A loop tyrosine, with a proline beside it, stands out at the site on Cystatin-B from Oryzias where this antibody Fv is modelled to bind. The structures and binding effects described here may be plausible, but all are computed, not measured.

Target sequence: LKCKRGLTETRVANEDIQKICNLVKDRAEEMAGKRFDLFGAISYRSQVVAGIMYYIKVRTVIGKENFVHIEVFEDLEGNTELVKIQDGHKYPDPIEPL

Starting design: VH: QVQLQESGPGLVKPSETLSLTCTVSGFSVSNHILHWVRQAPGKGLEWLGVINGKIFKDYNTPFTSRLTISVDTSKNQFSLKLSSVTAADTAVYYCAREEDFALAHWGQGTLVTVSS VL: EIVLTQSPDFQSVTPKEKVTITCRASQSVSKFLHWYQQKPDQSPKLLIKHASQLLSGIPSRFSGSGSGTDFTLTINSLEAEDAATYYCQQSLDVAFTFGQGTKLEIK

The predicted pose of the binder on its target:
């Protein structure tokens, strides 16, 4: 069993996390192979790793049960990179980095 | 201590807008997921909608055209507006805070009657 | 929409007896099913979360079980103060739904 050091507990998303989601939305659609009707951050965890890695639960469909979990890296210069997207999550699914 | 309290007029005329405020203490509205639930007299609980700060909100499908939920972080309040009301909207309205995917904290409820 | 159907709608019960209330979901909700108690003229009170986790301060005579689509709330030795309406609620989706309620009365 591998533990990630410095990984925060799950927190409710705020406006700063939504800005990160907005920056990567187009890339997330490309990686998922579909358009998202919305891209609203729900909750997140973070970890300091020569920058900041964000693990975010994002709501993608109005009036339907669909969430994605995304991993976004923000480097020390403030550039963002969408690292991974996991489609098909349900609302209460925990955020588990891999 | 976590507390929620609903307030607003007890009587609203048909076709007008029902407007309620939930004032909270012991936590910030911007840091929690908050819900409105109602209960018509003698009937069951009906989920109306949810809000997380200014990040997202969602409404029960029958209400999507009439319902607005909003937050006022400076007053530590969130609110409900339901337009074009009828007698069918007569109910006790509750605000509630979600914790661990369940509604762990509830306001005392406020009765709103829709009548001429 | 995930529909929750409770059974029975109403039950008249004698103190000290065991009471069982069921909740059936129209599709799997995993363990994200919660139980509430509502006494007359009061707000709902969360009793059990995640199918079986009893909230702090709730008497041990209450228990919950189930997963997927079939869930049960049990009151093991009913007390007069347990006369109330009981609701199940799912949170597999952010759009919550409630069961129609089960009213328990003391006979």

Numbering is sequential along each chain. That tyrosine, target Tyr91, meets both CDR3 loops and forms a hydrogen bond with heavy-chain Glu98. CDR-H2 reaches target Ile42 and Arg59, while CDR-L3 lies against target Glu65. Each mutant is built on the current lead, initially the starting design, and compared with it.

The first mutant is heavy-chain Phe101Arg + light-chain Leu92Asn. The phenylalanine rests on target Tyr91 and Pro92, the leucine on target Lys90 and Pro92. Predicted affinity is far lower. No reliable pose emerges, so the new contacts are unknown, but two polar side chains probably cover these rings poorly.

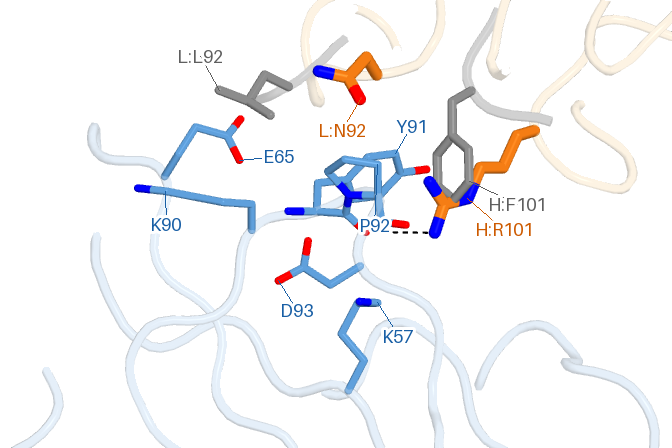
Heavy-chain Phe101Arg + light-chain Leu92Asn near target Lys90, Tyr91 and Pro92, with old side chains gray, new ones orange and target residues blue. Here and below, any dashes link polar atoms that lie close in one sampled model; the discussion ignores those that don't recur across predictions.

Heavy-chain Phe56Val + light-chain Phe32Leu replaces rings that touch target Ile42 and Pro92, respectively. This mutant comes out far behind in the prediction. It cannot be placed on the target with confidence; the smaller side chains may leave gaps at either contact.

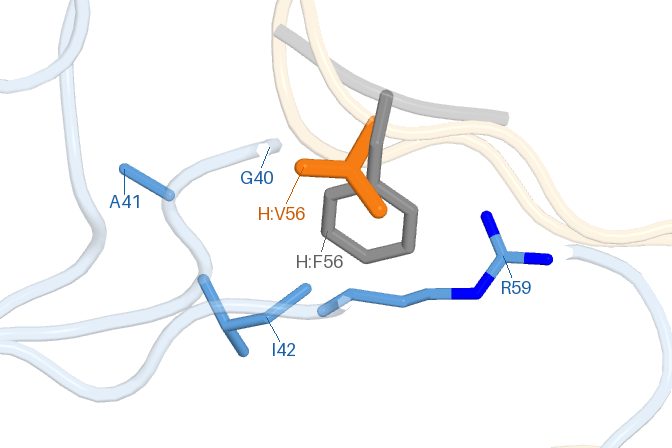
Heavy-chain Phe56Val near target Ile42 and Arg59.

Heavy-chain Phe101His + light-chain Val94Leu alters two neighbours of target Tyr91, the first also touching target Pro92 and the second target Phe67. Predicted affinity is about the same, and the current lead stays. Both new residues keep those contacts, with some rearrangement around CDR-H2. Histidine's flat ring and leucine's hydrocarbon chain appear adequate here.

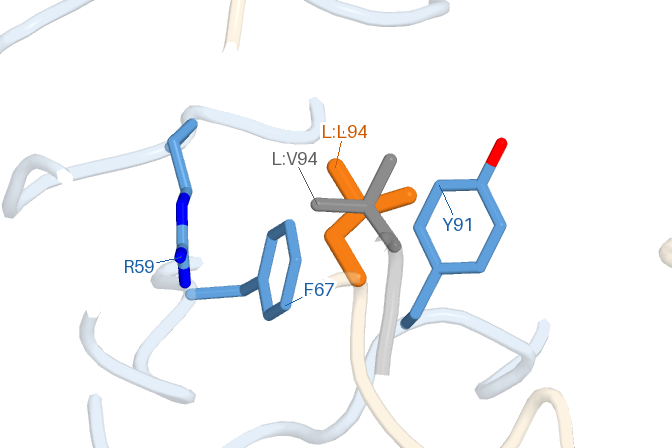
Light-chain Val94Leu near target Arg59, Phe67 and Tyr91.

Heavy-chain Asp58Lys reverses the charge of a CDR-H2 residue salt-bridged to target Arg59. It is expected to make little difference and is not kept. The lysine bridges to target Glu65 instead but sits near the positive Arg59. With opposite target charges so close, either sign probably brings both attraction and repulsion.

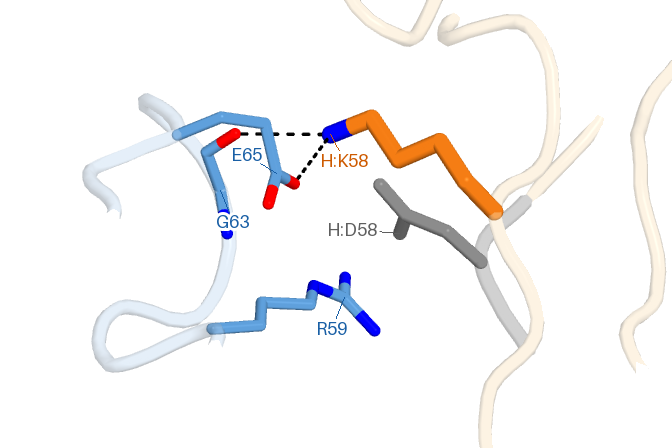
Heavy-chain Asp58Lys with target Arg59 and Glu65.

In heavy-chain Ile33Val + Phe56His, the original CDR-H1 isoleucine only grazes target Tyr91, and the phenylalanine lies on target Ile42. The pair is predicted to bind more tightly and becomes the current lead. Val33 lightly touches target Val12 and Tyr91, His56 stays on Ile42, and heavy-chain Ile55 trades target Ala41 for Ala13. The loops may settle more comfortably, though neither substitution can be credited alone.

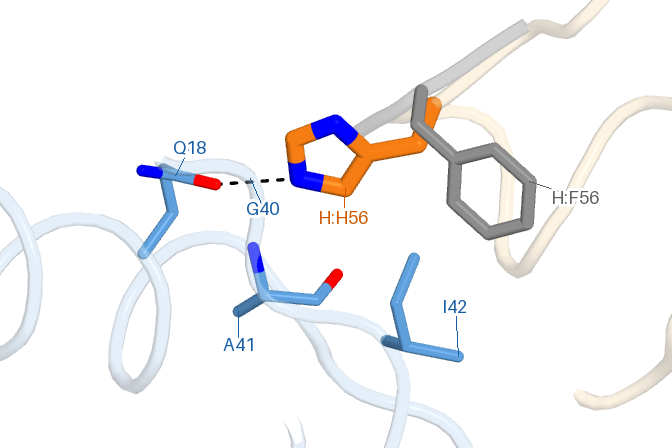
Heavy-chain Phe56His beside target Ala41 and Ile42.

Heavy-chain Asn52Ala + His56Phe trims a CDR-H2 residue that brushes target Val12 and Ile42, and returns phenylalanine to the position on Ile42. It comes out ahead in the prediction, and both substitutions are carried forward. Ala52 just reaches Val12, while Phe56 contacts target Arg59 as well as Ile42. Removing the amide may give the ring room, but the two effects are not separated.

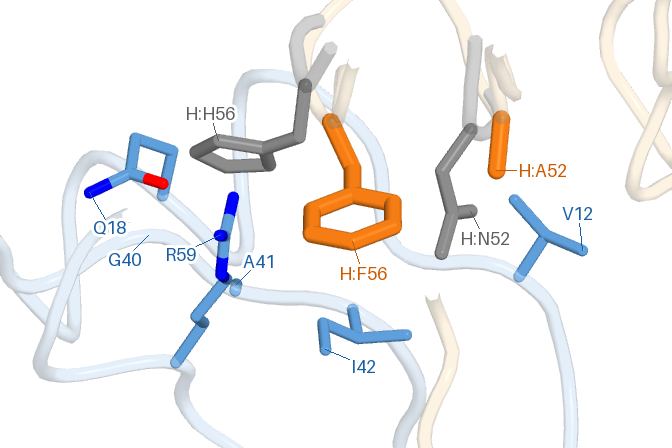
Heavy-chain Asn52Ala + His56Phe with target Val12, Ile42 and Arg59.

Light-chain Ser91Glu changes a small CDR-L3 residue in marginal contact with target Tyr91 and Pro92. The substitution is expected to hurt badly. There is no dependable pose to inspect, but a long, charged side chain plausibly lacks both room and water beside these rings.

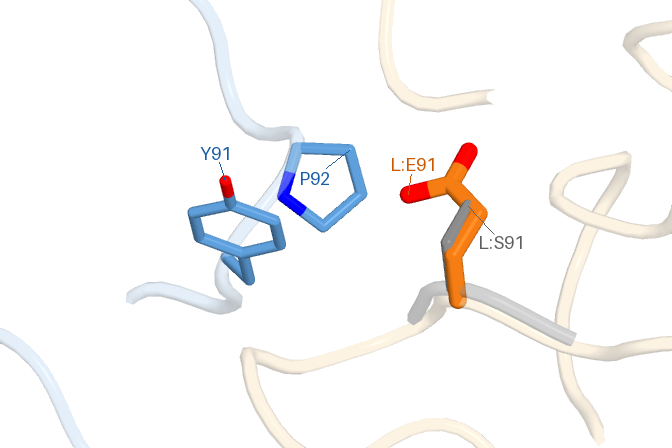
Light-chain Ser91Glu, laid onto the current lead's pose, beside target Tyr91 and Pro92.

Heavy-chain Phe101Asp puts an acid in place of the CDR-H3 ring lying on target Tyr91 and Pro92. The mutant is predicted to bind more weakly. Aspartate keeps only Pro92; heavy-chain Phe56 now touches Tyr91, but light-chain Leu92 loses its backbone hydrogen bond to that tyrosine. A short carboxylate is probably a poor partner for this largely nonpolar surface.

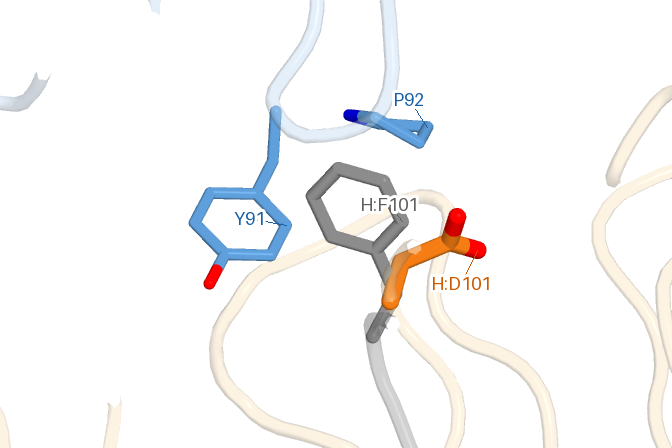
Heavy-chain Phe101Asp with target Tyr91 and Pro92.

Light-chain Asp93Ile removes an acid that sits against another acid, target Glu65. Predicted affinity falls sharply. Isoleucine still touches Glu65, and the backbone hydrogen bond between light-chain Leu92 and target Tyr91 disappears. These contacts do not fully explain the drop; a branched, nonpolar residue may suit the loop's shape or hydration poorly.

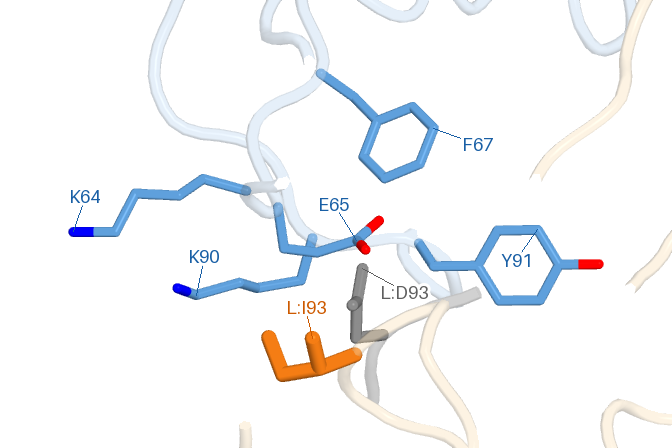
Light-chain Asp93Ile near target Glu65, Lys90 and Tyr91.

Light-chain Val94Met lengthens the CDR-L3 side chain that contacts target Phe67 and Tyr91. It is expected to help, and the mutant becomes the current lead. Methionine keeps Tyr91 and exchanges Phe67 for target Ile42. The backbones of light-chain Met94 and Ala95 hydrogen-bond to target Glu65, and heavy-chain Phe56 gains target Leu38. The flexible side chain seems to allow a fit that outweighs the costs: Tyr91 loses its contact with light-chain Phe96 and its backbone bond to light-chain Leu92, and heavy-chain Asp58 now lies near Glu65.

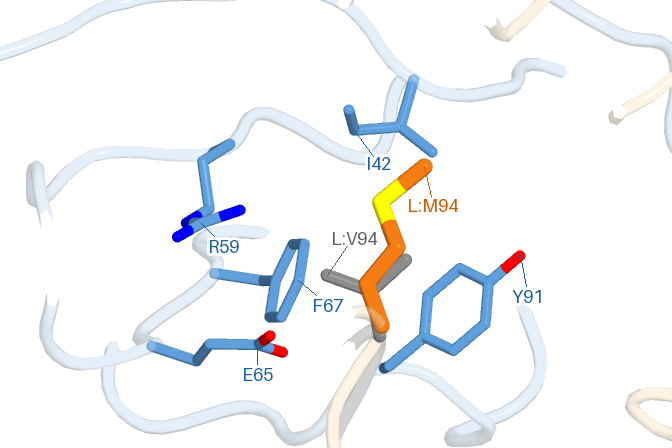
Light-chain Val94Met among target Ile42, Glu65, Phe67 and Tyr91.

Light-chain Asp93Asn swaps the acid beside target Glu65 for an amide of similar shape. The prediction is essentially level, so aspartate stays. Asparagine holds the contact without the like charge, suggesting that a small, polar side chain matters more here than charge does.

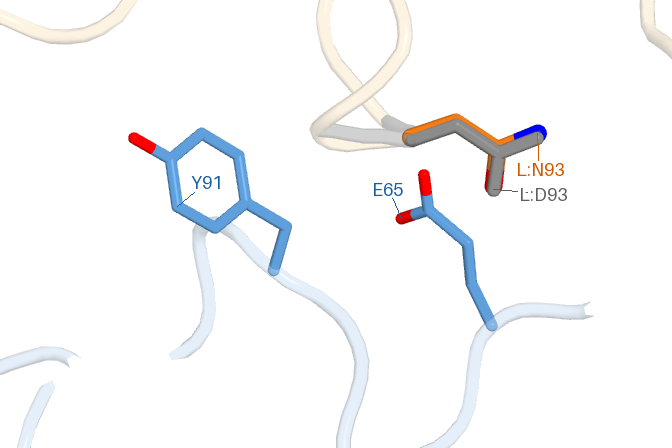
Light-chain Asp93Asn with target Glu65 and Tyr91.

Next is heavy-chain Gly53Ala + light-chain Phe32Tyr. The CDR-H2 glycine skims target Val12 and Ala13, and the CDR-L1 phenylalanine rests on target Pro92. Together they come out behind in the prediction. Alanine presses against Ala13 and tyrosine keeps Pro92, so the contacts offer no clear reason.

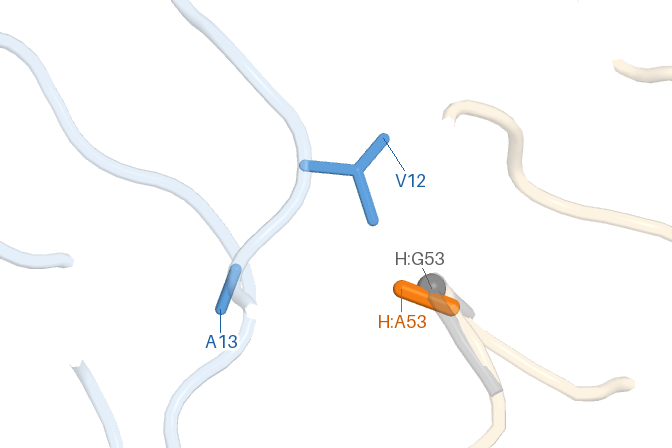
Heavy-chain Gly53Ala beside target Val12 and Ala13.

Heavy-chain Ile55Leu + light-chain Asp93Tyr changes the isoleucine lying along target Ala13, Asn14 and Glu15, and the aspartate at target Glu65. This mutant is predicted to bind much more weakly. Leucine trades Ala13 for target Gln18, tyrosine adds target Lys90, and light-chain Met94 and heavy-chain Phe56 lose target Ile42 and Leu38, respectively. Bulk at light-chain position 93 is a plausible cause, given the isoleucine result there, but Ile55Leu may contribute.

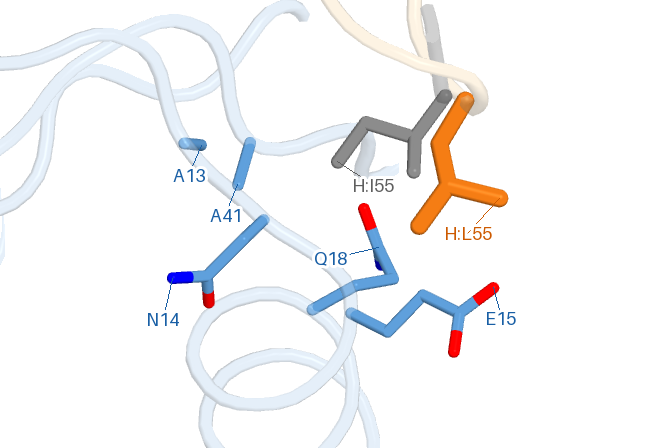
Heavy-chain Ile55Leu near target Ala13, Asn14, Glu15 and Gln18.

Heavy-chain Phe56Met + Asp58Tyr replaces the ring spanning target Leu38, Ile42 and Arg59, along with the salt bridge to Arg59. Predicted affinity is lower. Methionine retains only Ile42, while tyrosine touches Arg59 and hydrogen-bonds to target Glu65. Contacts gained here and elsewhere apparently fail to repay the lost packing and charge pairing.

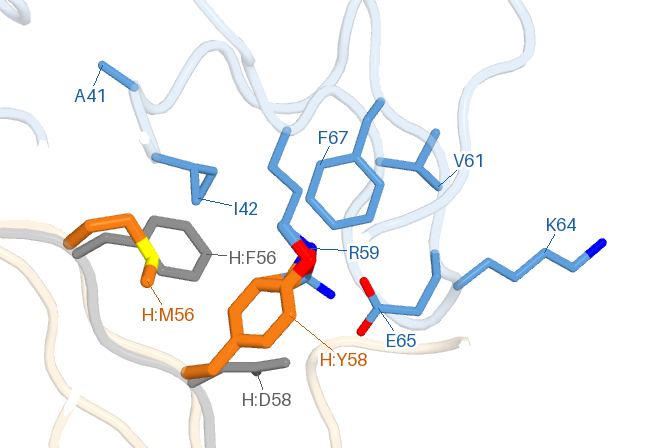
Heavy-chain Phe56Met + Asp58Tyr with target Ile42, Arg59 and Glu65.

Heavy-chain Phe101His + light-chain Met94Leu alters the ring on target Tyr91 and Pro92, and the methionine engaging target Ile42, Tyr91 and Glu65. The combination is expected to hurt greatly. Histidine touches only Pro92, leucine sits on target Phe67 and Tyr91, and both backbone bonds to Glu65 vanish. The same two residues are neutral against the starting design, but here they probably forfeit the fit that methionine provides, as well as histidine's contact with Tyr91.

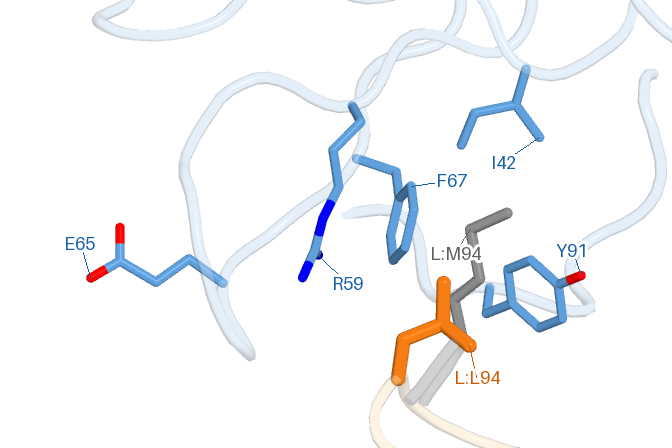
Light-chain Met94Leu among target Ile42, Glu65, Phe67 and Tyr91.

Heavy-chain Phe101Leu + light-chain Leu92Trp changes two partners of target Pro92, which also touch target Tyr91 and Lys90, respectively. Predicted affinity hardly moves, and the current lead is retained. Both new side chains preserve these contacts, suggesting that this patch accepts more than one hydrophobic shape.

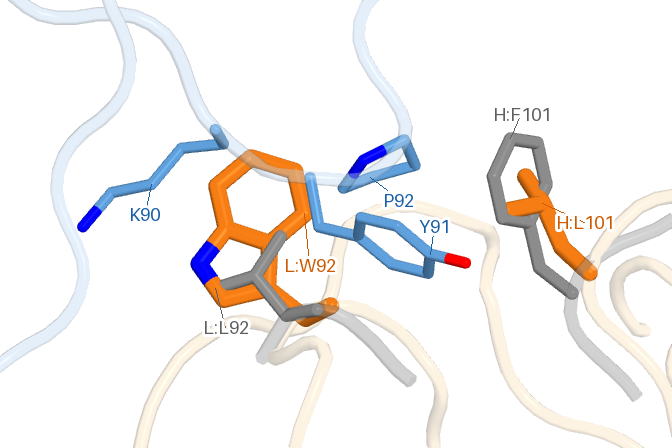
Heavy-chain Phe101Leu + light-chain Leu92Trp with target Lys90, Tyr91 and Pro92.

The best design overall carries heavy-chain Ile33Val + Asn52Ala and light-chain Val94Met. It comes out far ahead of the start in the prediction, with a confidently modelled interface.

Final design: VH: QVQLQESGPGLVKPSETLSLTCTVSGFSVSNHVLHWVRQAPGKGLEWLGVIAGKIFKDYNTPFTSRLTISVDTSKNQFSLKLSSVTAADTAVYYCAREEDFALAHWGQGTLVTVSS VL: EIVLTQSPDFQSVTPKEKVTITCRASQSVSKFLHWYQQKPDQSPKLLIKHASQLLSGIPSRFSGSGSGTDFTLTINSLEAEDAATYYCQQSLDMAFTFGQGTKLEIK

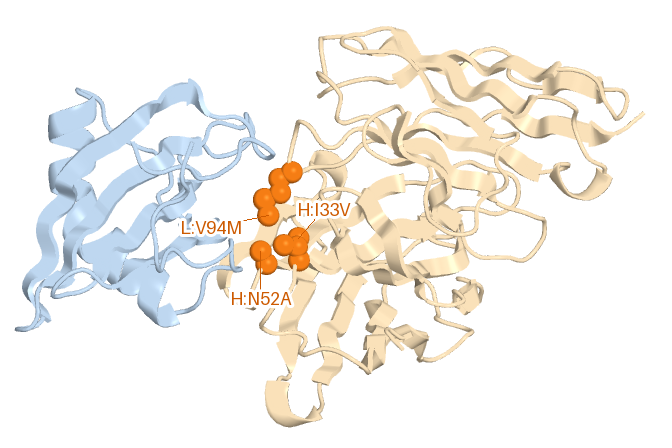
The whole final complex, with the target pale blue, the binder pale orange and side chains that differ from the start as orange spheres.

The predictions favor hydrophobic cover over target Tyr91 and Pro92, supplied by heavy-chain Phe101 and light-chain Phe32 and Leu92, alongside the hydrogen bond from heavy-chain Glu98, which is never varied. At light-chain position 94 they prefer methionine, which reaches target Ile42 and Tyr91 while the loop backbone engages target Glu65.

In the heavy chain, the favored design has Ile55 along target residues 13 to 15, an aromatic ring at position 56 on target Ile42, and small residues at positions 33, 52 and 53, although this evidence comes from paired substitutions. Heavy-chain position 58 pairs with target Arg59 as aspartate, but tolerates lysine in the starting design.

The predictions disfavor charge at heavy-chain position 101, glutamate at light-chain position 91, and shrinking heavy-chain Phe56 and light-chain Phe32 together. Light-chain position 93 is best kept small and polar: beside target Glu65, even a like charge is expected to serve better than a bulky hydrophobic side chain.